The surface that this binder covers is built mostly from loops, with a tryptophan, tyrosines and histidines set among arginines and other charged side chains. It belongs to an F5/8 type C domain-containing protein from Comamonadaceae.

Target sequence: MATTTKASLVNVALNKPATQSSVSRWSKPDEAGMAVNGIKSGEYSFHTDLEANPWWQVDLQEIFPITSLRIFNRGAKGSTTADRAKSLTVLISNDQARWEKIYSGGLSFGGELDGAPLILNTRGSKARYVRLQLEEKNYLHIDEVEIYTEVAKKGTAGKKKPAAKK

The starting design is a helical minibinder of 72 residues: QTREEKVKDILLKAETALDFFAHGRDPKILKEARQIHKDAKKEIRENYPELAEKPLEIVDSYSRQLEEEAAK

All structures and outcomes here are computed predictions, untested by experiment.

The binder's first helix makes most of the contacts, while its second reaches target Arg25 and Trp26. Each candidate is made from, and compared with, the best design so far, called the reference.

## Position 13

How would mutating Lys13 to Pro change the interaction with the target? It would greatly strengthen predicted binding, and this candidate becomes the reference. Both side chains rest against target Leu50. Binder Glu15 gains a hydrogen bond to target Thr80, while binder Asp9 leaves Leu50. These shifts hardly explain the gain, especially as proline usually strains a helix.

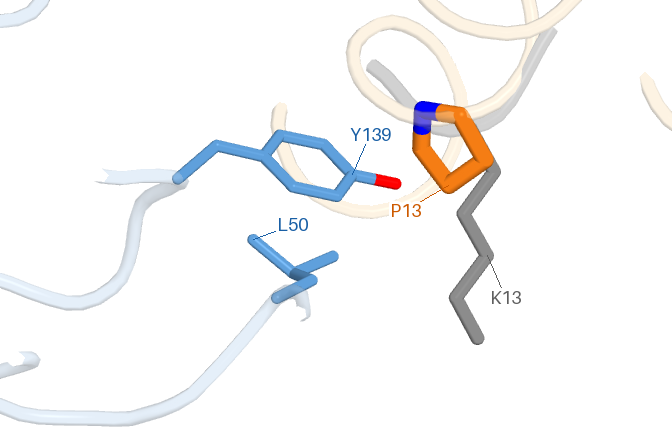
Lys13 to Pro beside target Leu50 and Tyr139, with the old side chain gray, the new one orange and target residues blue. Throughout, dashed lines are the polar contacts of just the one model drawn; the discussion ignores those that don't recur across predictions.

## Positions 16 and 20

Could Thr16 to Glu with Phe20 to Gln boost affinity? Yes, predicted binding improves, and both mutations are carried forward. Thr16 hydrogen-bonds to target Arg84 and touches Tyr139. The longer Glu16 forms salt bridges with target Arg74 and Arg84, hydrogen-bonds to His47 and lies against Trp26 and Tyr139.

Gln20 gives up phenylalanine's broader packing but still touches target Trp26 and hydrogen-bonds to Tyr44. Binder Asp19 switches from target Arg74 to Arg84. A carboxylate between arginines plausibly helps, though neither mutation can be credited alone.

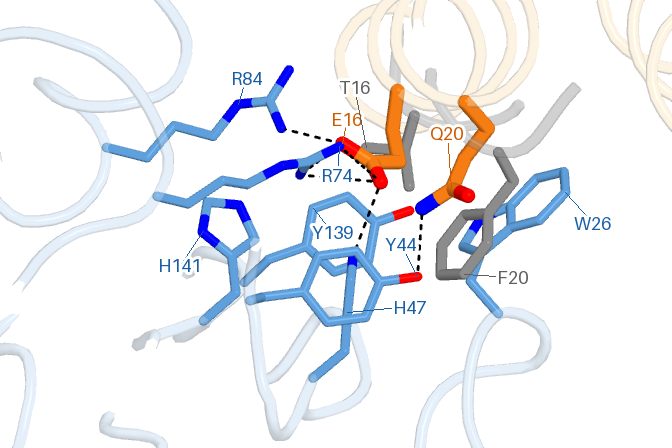
Thr16 to Glu and Phe20 to Gln among target Trp26, Tyr44, His47, Arg74 and Arg84.

## Positions 12 and 23

Is Leu12 to Asp with His23 to Arg deleterious? Yes, severely so in the prediction. Leu12 nestles against target Arg84, Asn138 and Tyr139, which the small, charged aspartate only grazes. Arg23 replaces a hydrogen bond to target Glu43 with a salt bridge, so the lost packing seems the likelier cause.

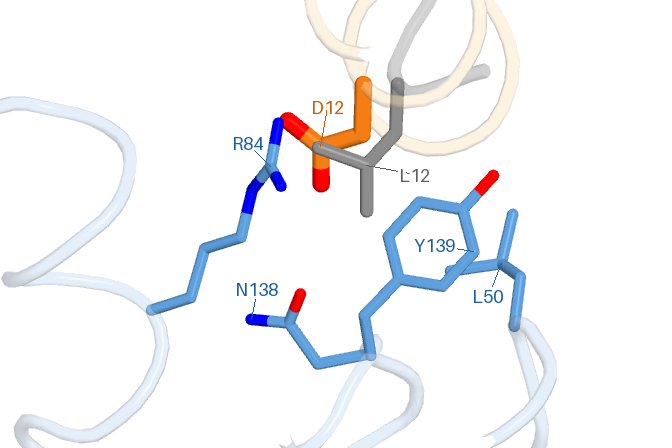
Leu12 to Asp near target Leu50, Arg84, Asn138 and Tyr139.

## Positions 8, 16 and 36

Do Lys8 to Tyr, Glu16 to Asp and Ile36 to Arg bring stronger binding than the reference? No, modelled binding weakens sharply, and the binder cannot be placed reliably. In the reference, Lys8 skims target Glu136, Glu16 reaches the target arginines and Ile36 leans on target Trp26. Their effects cannot be separated here.

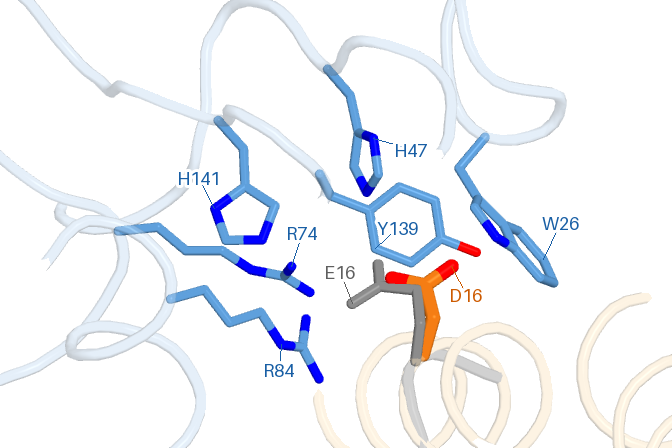
Glu16 to Asp, overlaid on the earlier pose, near target His47, Arg74 and Arg84.

## Positions 16 and 23

Would Glu16 to Asp with His23 to Pro make this binder worse or better? Neither, by prediction, so the reference stands. Asp16 keeps the salt bridges to target Arg74 and Arg84 and the hydrogen bond to His47, while Pro23 loses histidine's bond to target Glu43. The shorter acid apparently suffices, which casts suspicion on Tyr8 or Arg36 in the previous candidate.

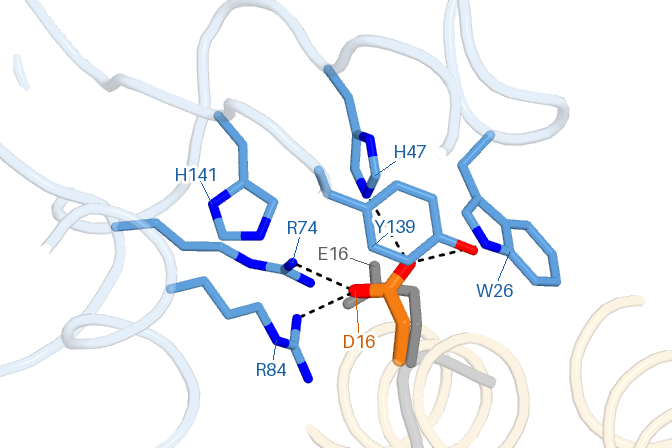
Glu16 to Asp among target Trp26, His47, Arg74 and Arg84.

## Positions 9 and 32

What is your verdict on Asp9 to Phe with Glu32 to Arg: help, hindrance or neither? A major predicted hindrance, leaving no dependable bound arrangement. Asp9 pairs with target Lys137, and Glu32 with target Arg25. Both acids disappear, and the new arginine may repel Arg25.

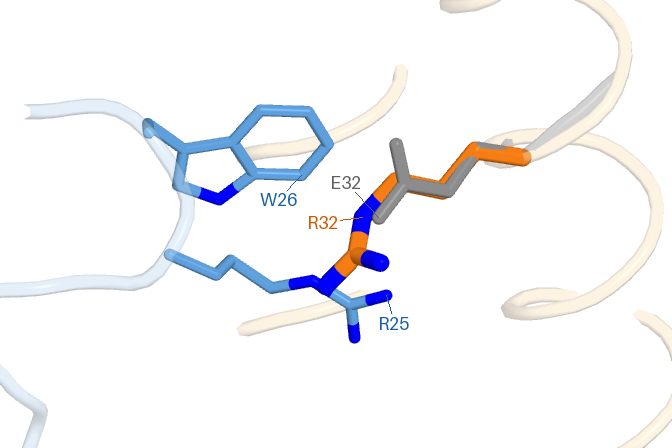
Glu32 to Arg, overlaid on the earlier pose, beside target Arg25 and Trp26.

## Positions 12 and 16

How would Leu12 to Asn with Glu16 to Tyr change the interaction? It is expected to weaken greatly, and the binder's placement becomes uncertain. Asparagine is probably too polar to reproduce leucine's packing, and tyrosine offers the target arginines no negative charge.

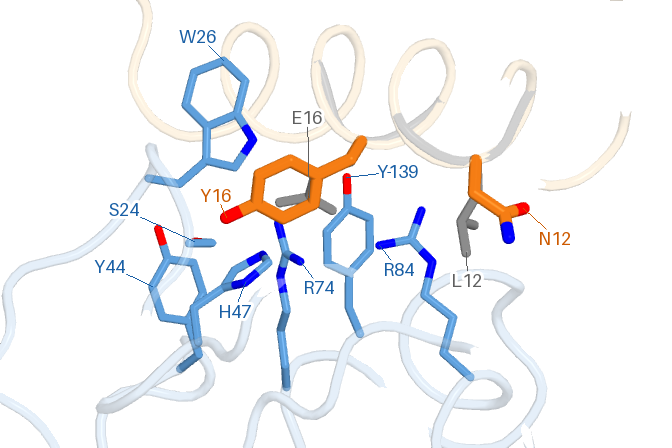
Leu12 to Asn and Glu16 to Tyr, overlaid on the earlier pose, near target Arg74, Arg84 and Tyr139.

## Position 23

Could His23 to Arg alone boost affinity? No, predicted binding stays level, and the reference keeps histidine. Arginine forms a salt bridge with target Glu43 and a hydrogen bond to Tyr44, without evident benefit. Its neutrality points to Asp12 as the cause of the earlier loss when the two were paired.

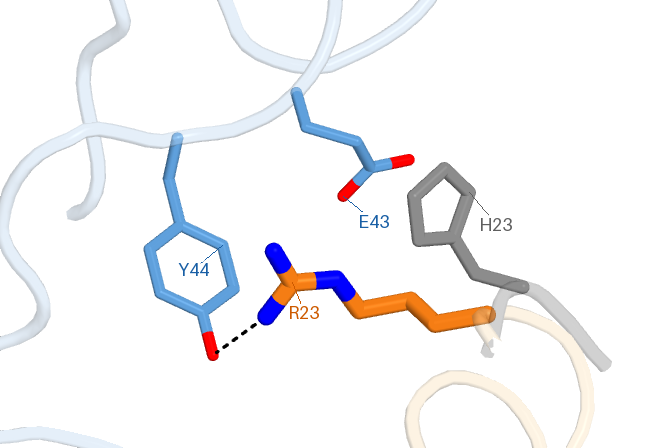
His23 to Arg beside target Glu43 and Tyr44.

## Positions 17 and 20

Is Ala17 to Asp with Gln20 to Asp harmful to binding? Yes, the computed damage is large, with no trustworthy complex. Both original residues touch target Trp26. Carboxylates there might have to shed water against an aromatic ring, while also crowding negative charge around binder Glu16.

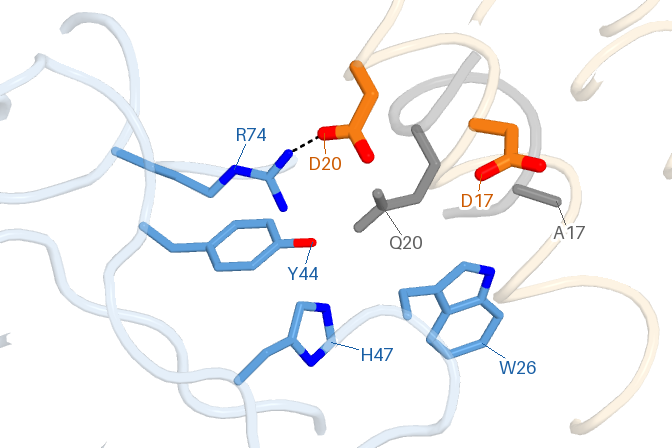
Ala17 to Asp and Gln20 to Asp near target Trp26, Tyr44, His47 and Arg74.

## Position 17

Would Ala17 to Leu make binding worse or better? Worse, the prediction says. Leucine still touches target Trp26, but binder Ile36 loses that ring and binder Leu12 loses target Tyr139. The added bulk seems to disturb the neighboring fit.

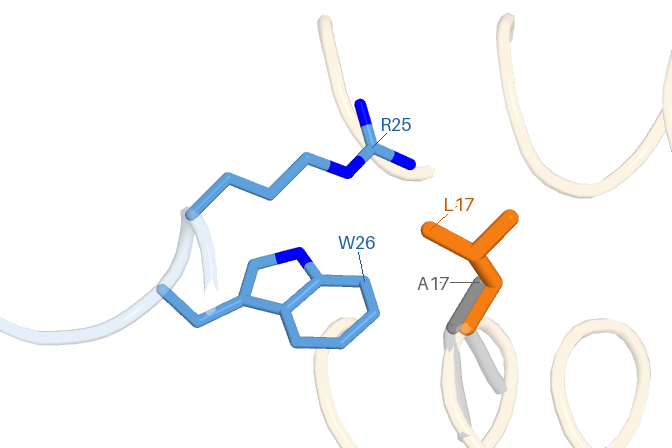
Ala17 to Leu beside target Arg25 and Trp26.

## Positions 12 and 20

Is Leu12 to Met with Gln20 to Lys a help, a hindrance or neither? A large hindrance in the model, which finds no convincing placement. Methionine may fit target Arg84, Asn138 and Tyr139 less well than branched leucine. Lysine replaces the amide bonded to target Tyr44 with a charge that nearby arginines could repel.

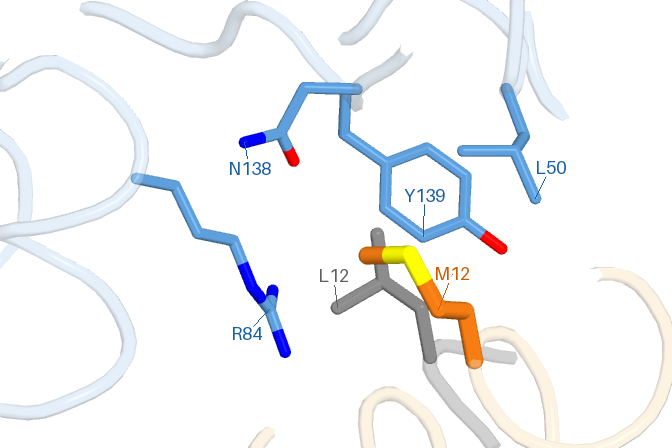
Leu12 to Met near target Leu50, Arg84, Asn138 and Tyr139.

## Positions 16 and 23 again

What would Glu16 to Ala with His23 to Leu do to the interaction? Predicted binding would fall steeply, leaving the complex unresolved. Neither new side chain can form the original polar bonds. Since position 23 tolerates proline and arginine, losing the acid between target Arg74 and Arg84 probably matters more.

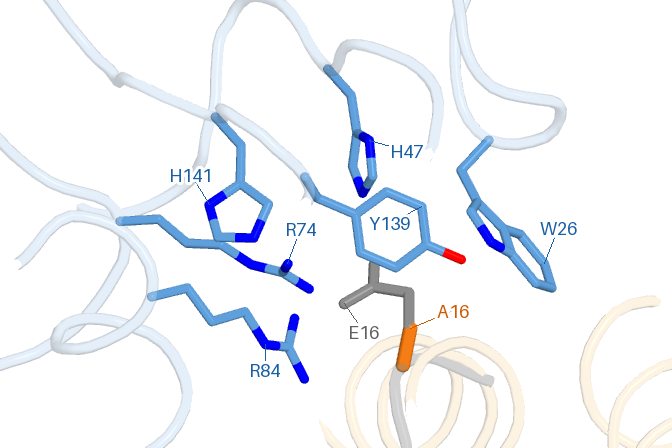
Glu16 to Ala, overlaid on the earlier pose, near target His47, Arg74 and Arg84.

## Positions 16 and 20 again

Could Glu16 to Met with Gln20 to Leu raise affinity? No, expected affinity drops heavily, and no credible bound structure emerges. These hydrophobic side chains keep roughly the original bulk, suggesting that size cannot replace polar bonds to target Tyr44, His47 and the arginines.

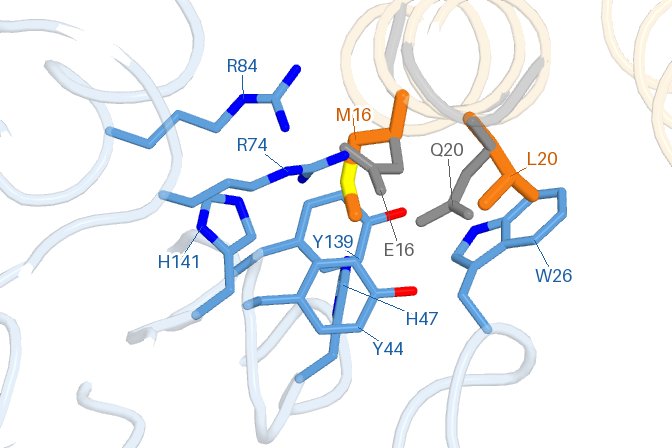
Glu16 to Met and Gln20 to Leu, overlaid on the earlier pose, near target Tyr44, His47, Arg74 and Arg84.

## Positions 12 and 16 again

Does Leu12 to Val with Glu16 to Asn give tighter binding than the reference? No, computed binding is far weaker, and the new contacts are uncertain. Valine may fall short of target Asn138 and Tyr139, while neutral asparagine cannot keep glutamate's salt bridges.

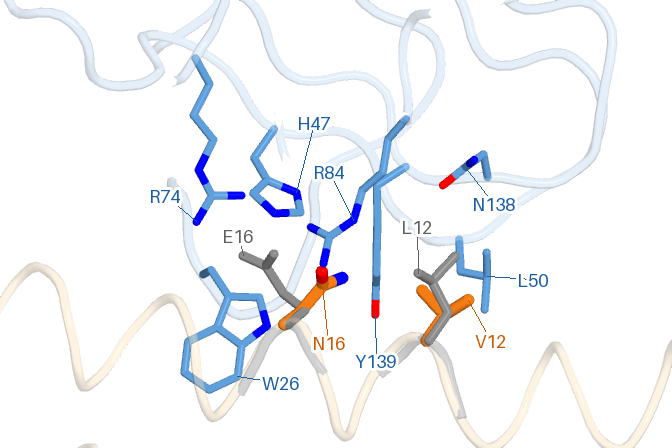
Leu12 to Val and Glu16 to Asn, overlaid on the earlier pose, near target Arg74, Arg84, Asn138 and Tyr139.

## Positions 13, 15 and 23

Are Pro13 to Glu, Glu15 to Asp and His23 to Arg together deleterious? No, they are predicted to be advantageous, and all three enter the reference. Glu13 gives up proline's contact with target Leu50, which binder Asp9 now touches. Asp15 keeps the salt bridge to target Arg84 but loses the bond to Thr80. Arg23 again engages target Glu43 and Tyr44, and binder Gln1 gains a hydrogen bond to target Lys137.

Removing proline might steady the helix, but the cause remains open, since Arg23 alone is neutral and the other mutations are not isolated.

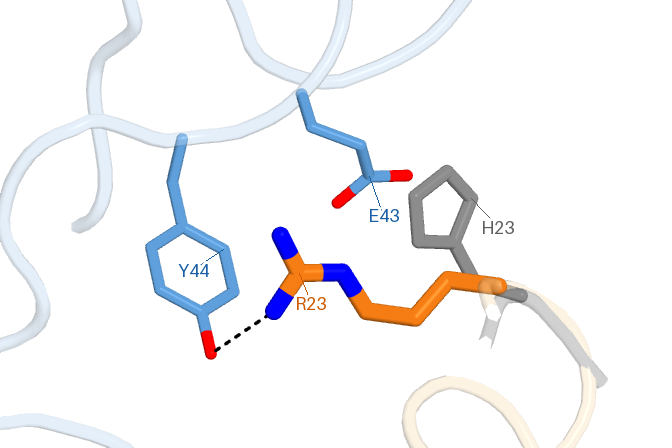
His23 to Arg with target Glu43 and Tyr44.

## Position 16

Would Glu16 to Tyr alone make this binder worse or better? Far worse by prediction, with no reliable fit. This single mutation isolates the position, suggesting that a bulky neutral ring cannot replace the carboxylate linking target His47, Arg74 and Arg84.

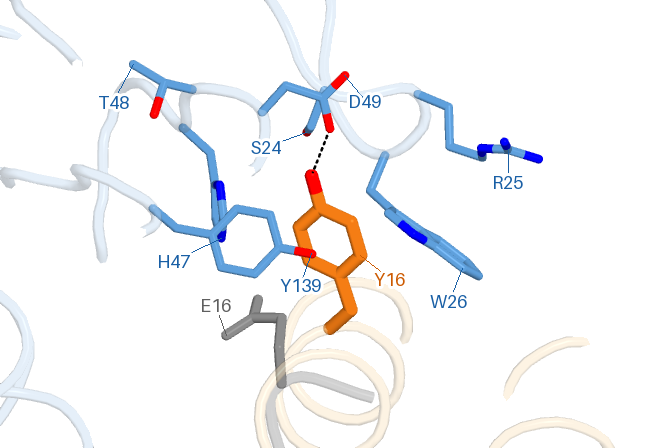
Glu16 to Tyr near target Trp26, His47 and Tyr139.

## Positions 9, 12 and 71

How do you judge Asp9 to Glu, Leu12 to Asp and Ala71 to Lys: help, hindrance or neither? A serious hindrance to modelled binding. Glu9 preserves the salt bridge to target Lys137, and position 71 stays off the interface. Asp12 again loses leucine's packing, making it the leading suspect, although binder Gln1 and Ile29 also lose contacts.

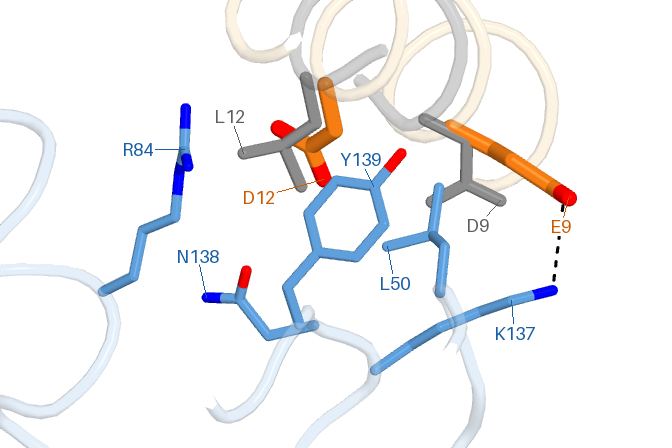
Leu12 to Asp and Asp9 to Glu near target Leu50, Arg84, Lys137 and Tyr139.

## Positions 56, 63 and 68

How would Leu56 to Asn, Ser63 to Val and Glu68 to Arg alter the interaction? Predicted binding would hardly change, and the mutations are not kept. All sit on the binder's third helix, without lasting target contact before or after.

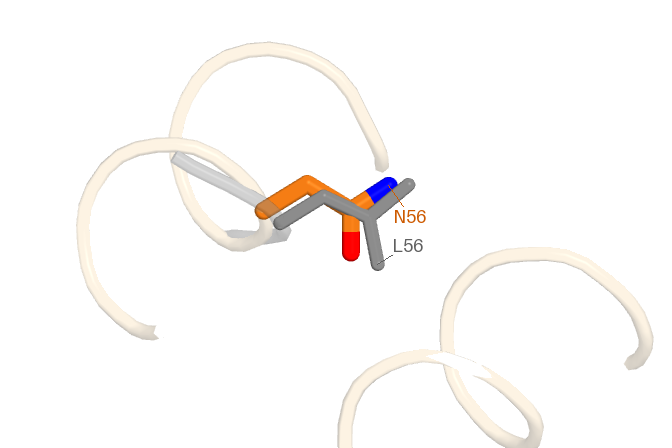
Leu56 to Asn, with no target residue close enough to draw.

## Positions 12 and 20 again

Could Leu12 to Met with Gln20 to His boost binding? No, predicted binding is much reduced. Met12 touches target Leu50 and Tyr139 but leaves Arg84 and Asn138. His20 retains the hydrogen bond to target Tyr44, yet binder Arg23 loses that tyrosine and approaches the like charge of target Arg74. Either disturbance could contribute.

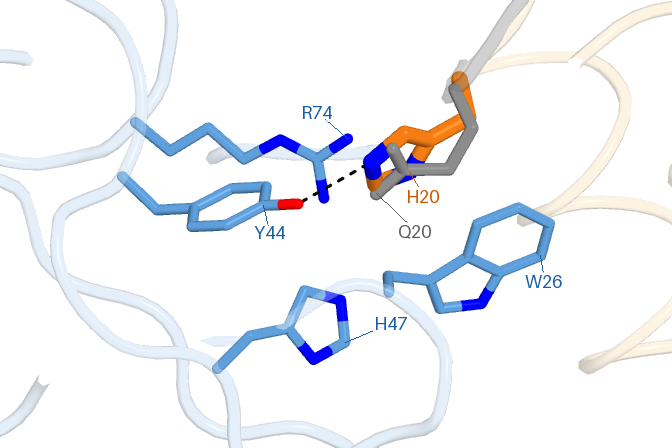
Gln20 to His near target Trp26, Tyr44, His47 and Arg74.

## What the target favors

The best design carries Glu13, Asp15, Glu16, Gln20 and Arg23, and is predicted to bind far better than the start, with a confidently modelled interface.

Its sequence: QTREEKVKDILLEADEALDQFARGRDPKILKEARQIHKDAKKEIRENYPELAEKPLEIVDSYSRQLEEEAAK

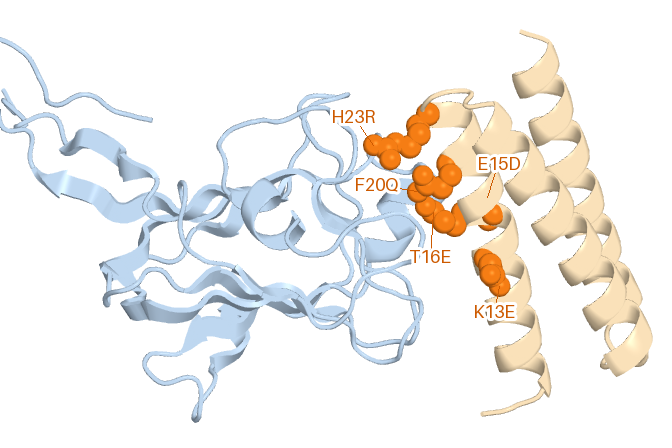
The whole final complex, with the target pale blue, the binder pale orange and side chains that differ from the start as orange spheres.

The predictions favor an acid at binder position 16, glutamate or apparently aspartate, between target Arg74 and Arg84, and leucine at 12 against target Arg84, Asn138 and Tyr139. Beside target Trp26 they favor a small alanine at 17 and glutamine at 20, though position 20 is never varied alone.

Around this center, the favored binder has acids at 15 and 19 facing target Arg84, at 9 facing Lys137 and at 32 facing Arg25, while its Ile29 and Ile36 cover target Trp26. Position 23 and the sampled third-helix positions 56, 63 and 68 appear tolerant. The predictions argue against losing the charge at 16, placing an acid at 12 or enlarging 17 and, less certainly, against removing the acids at 9 and 32.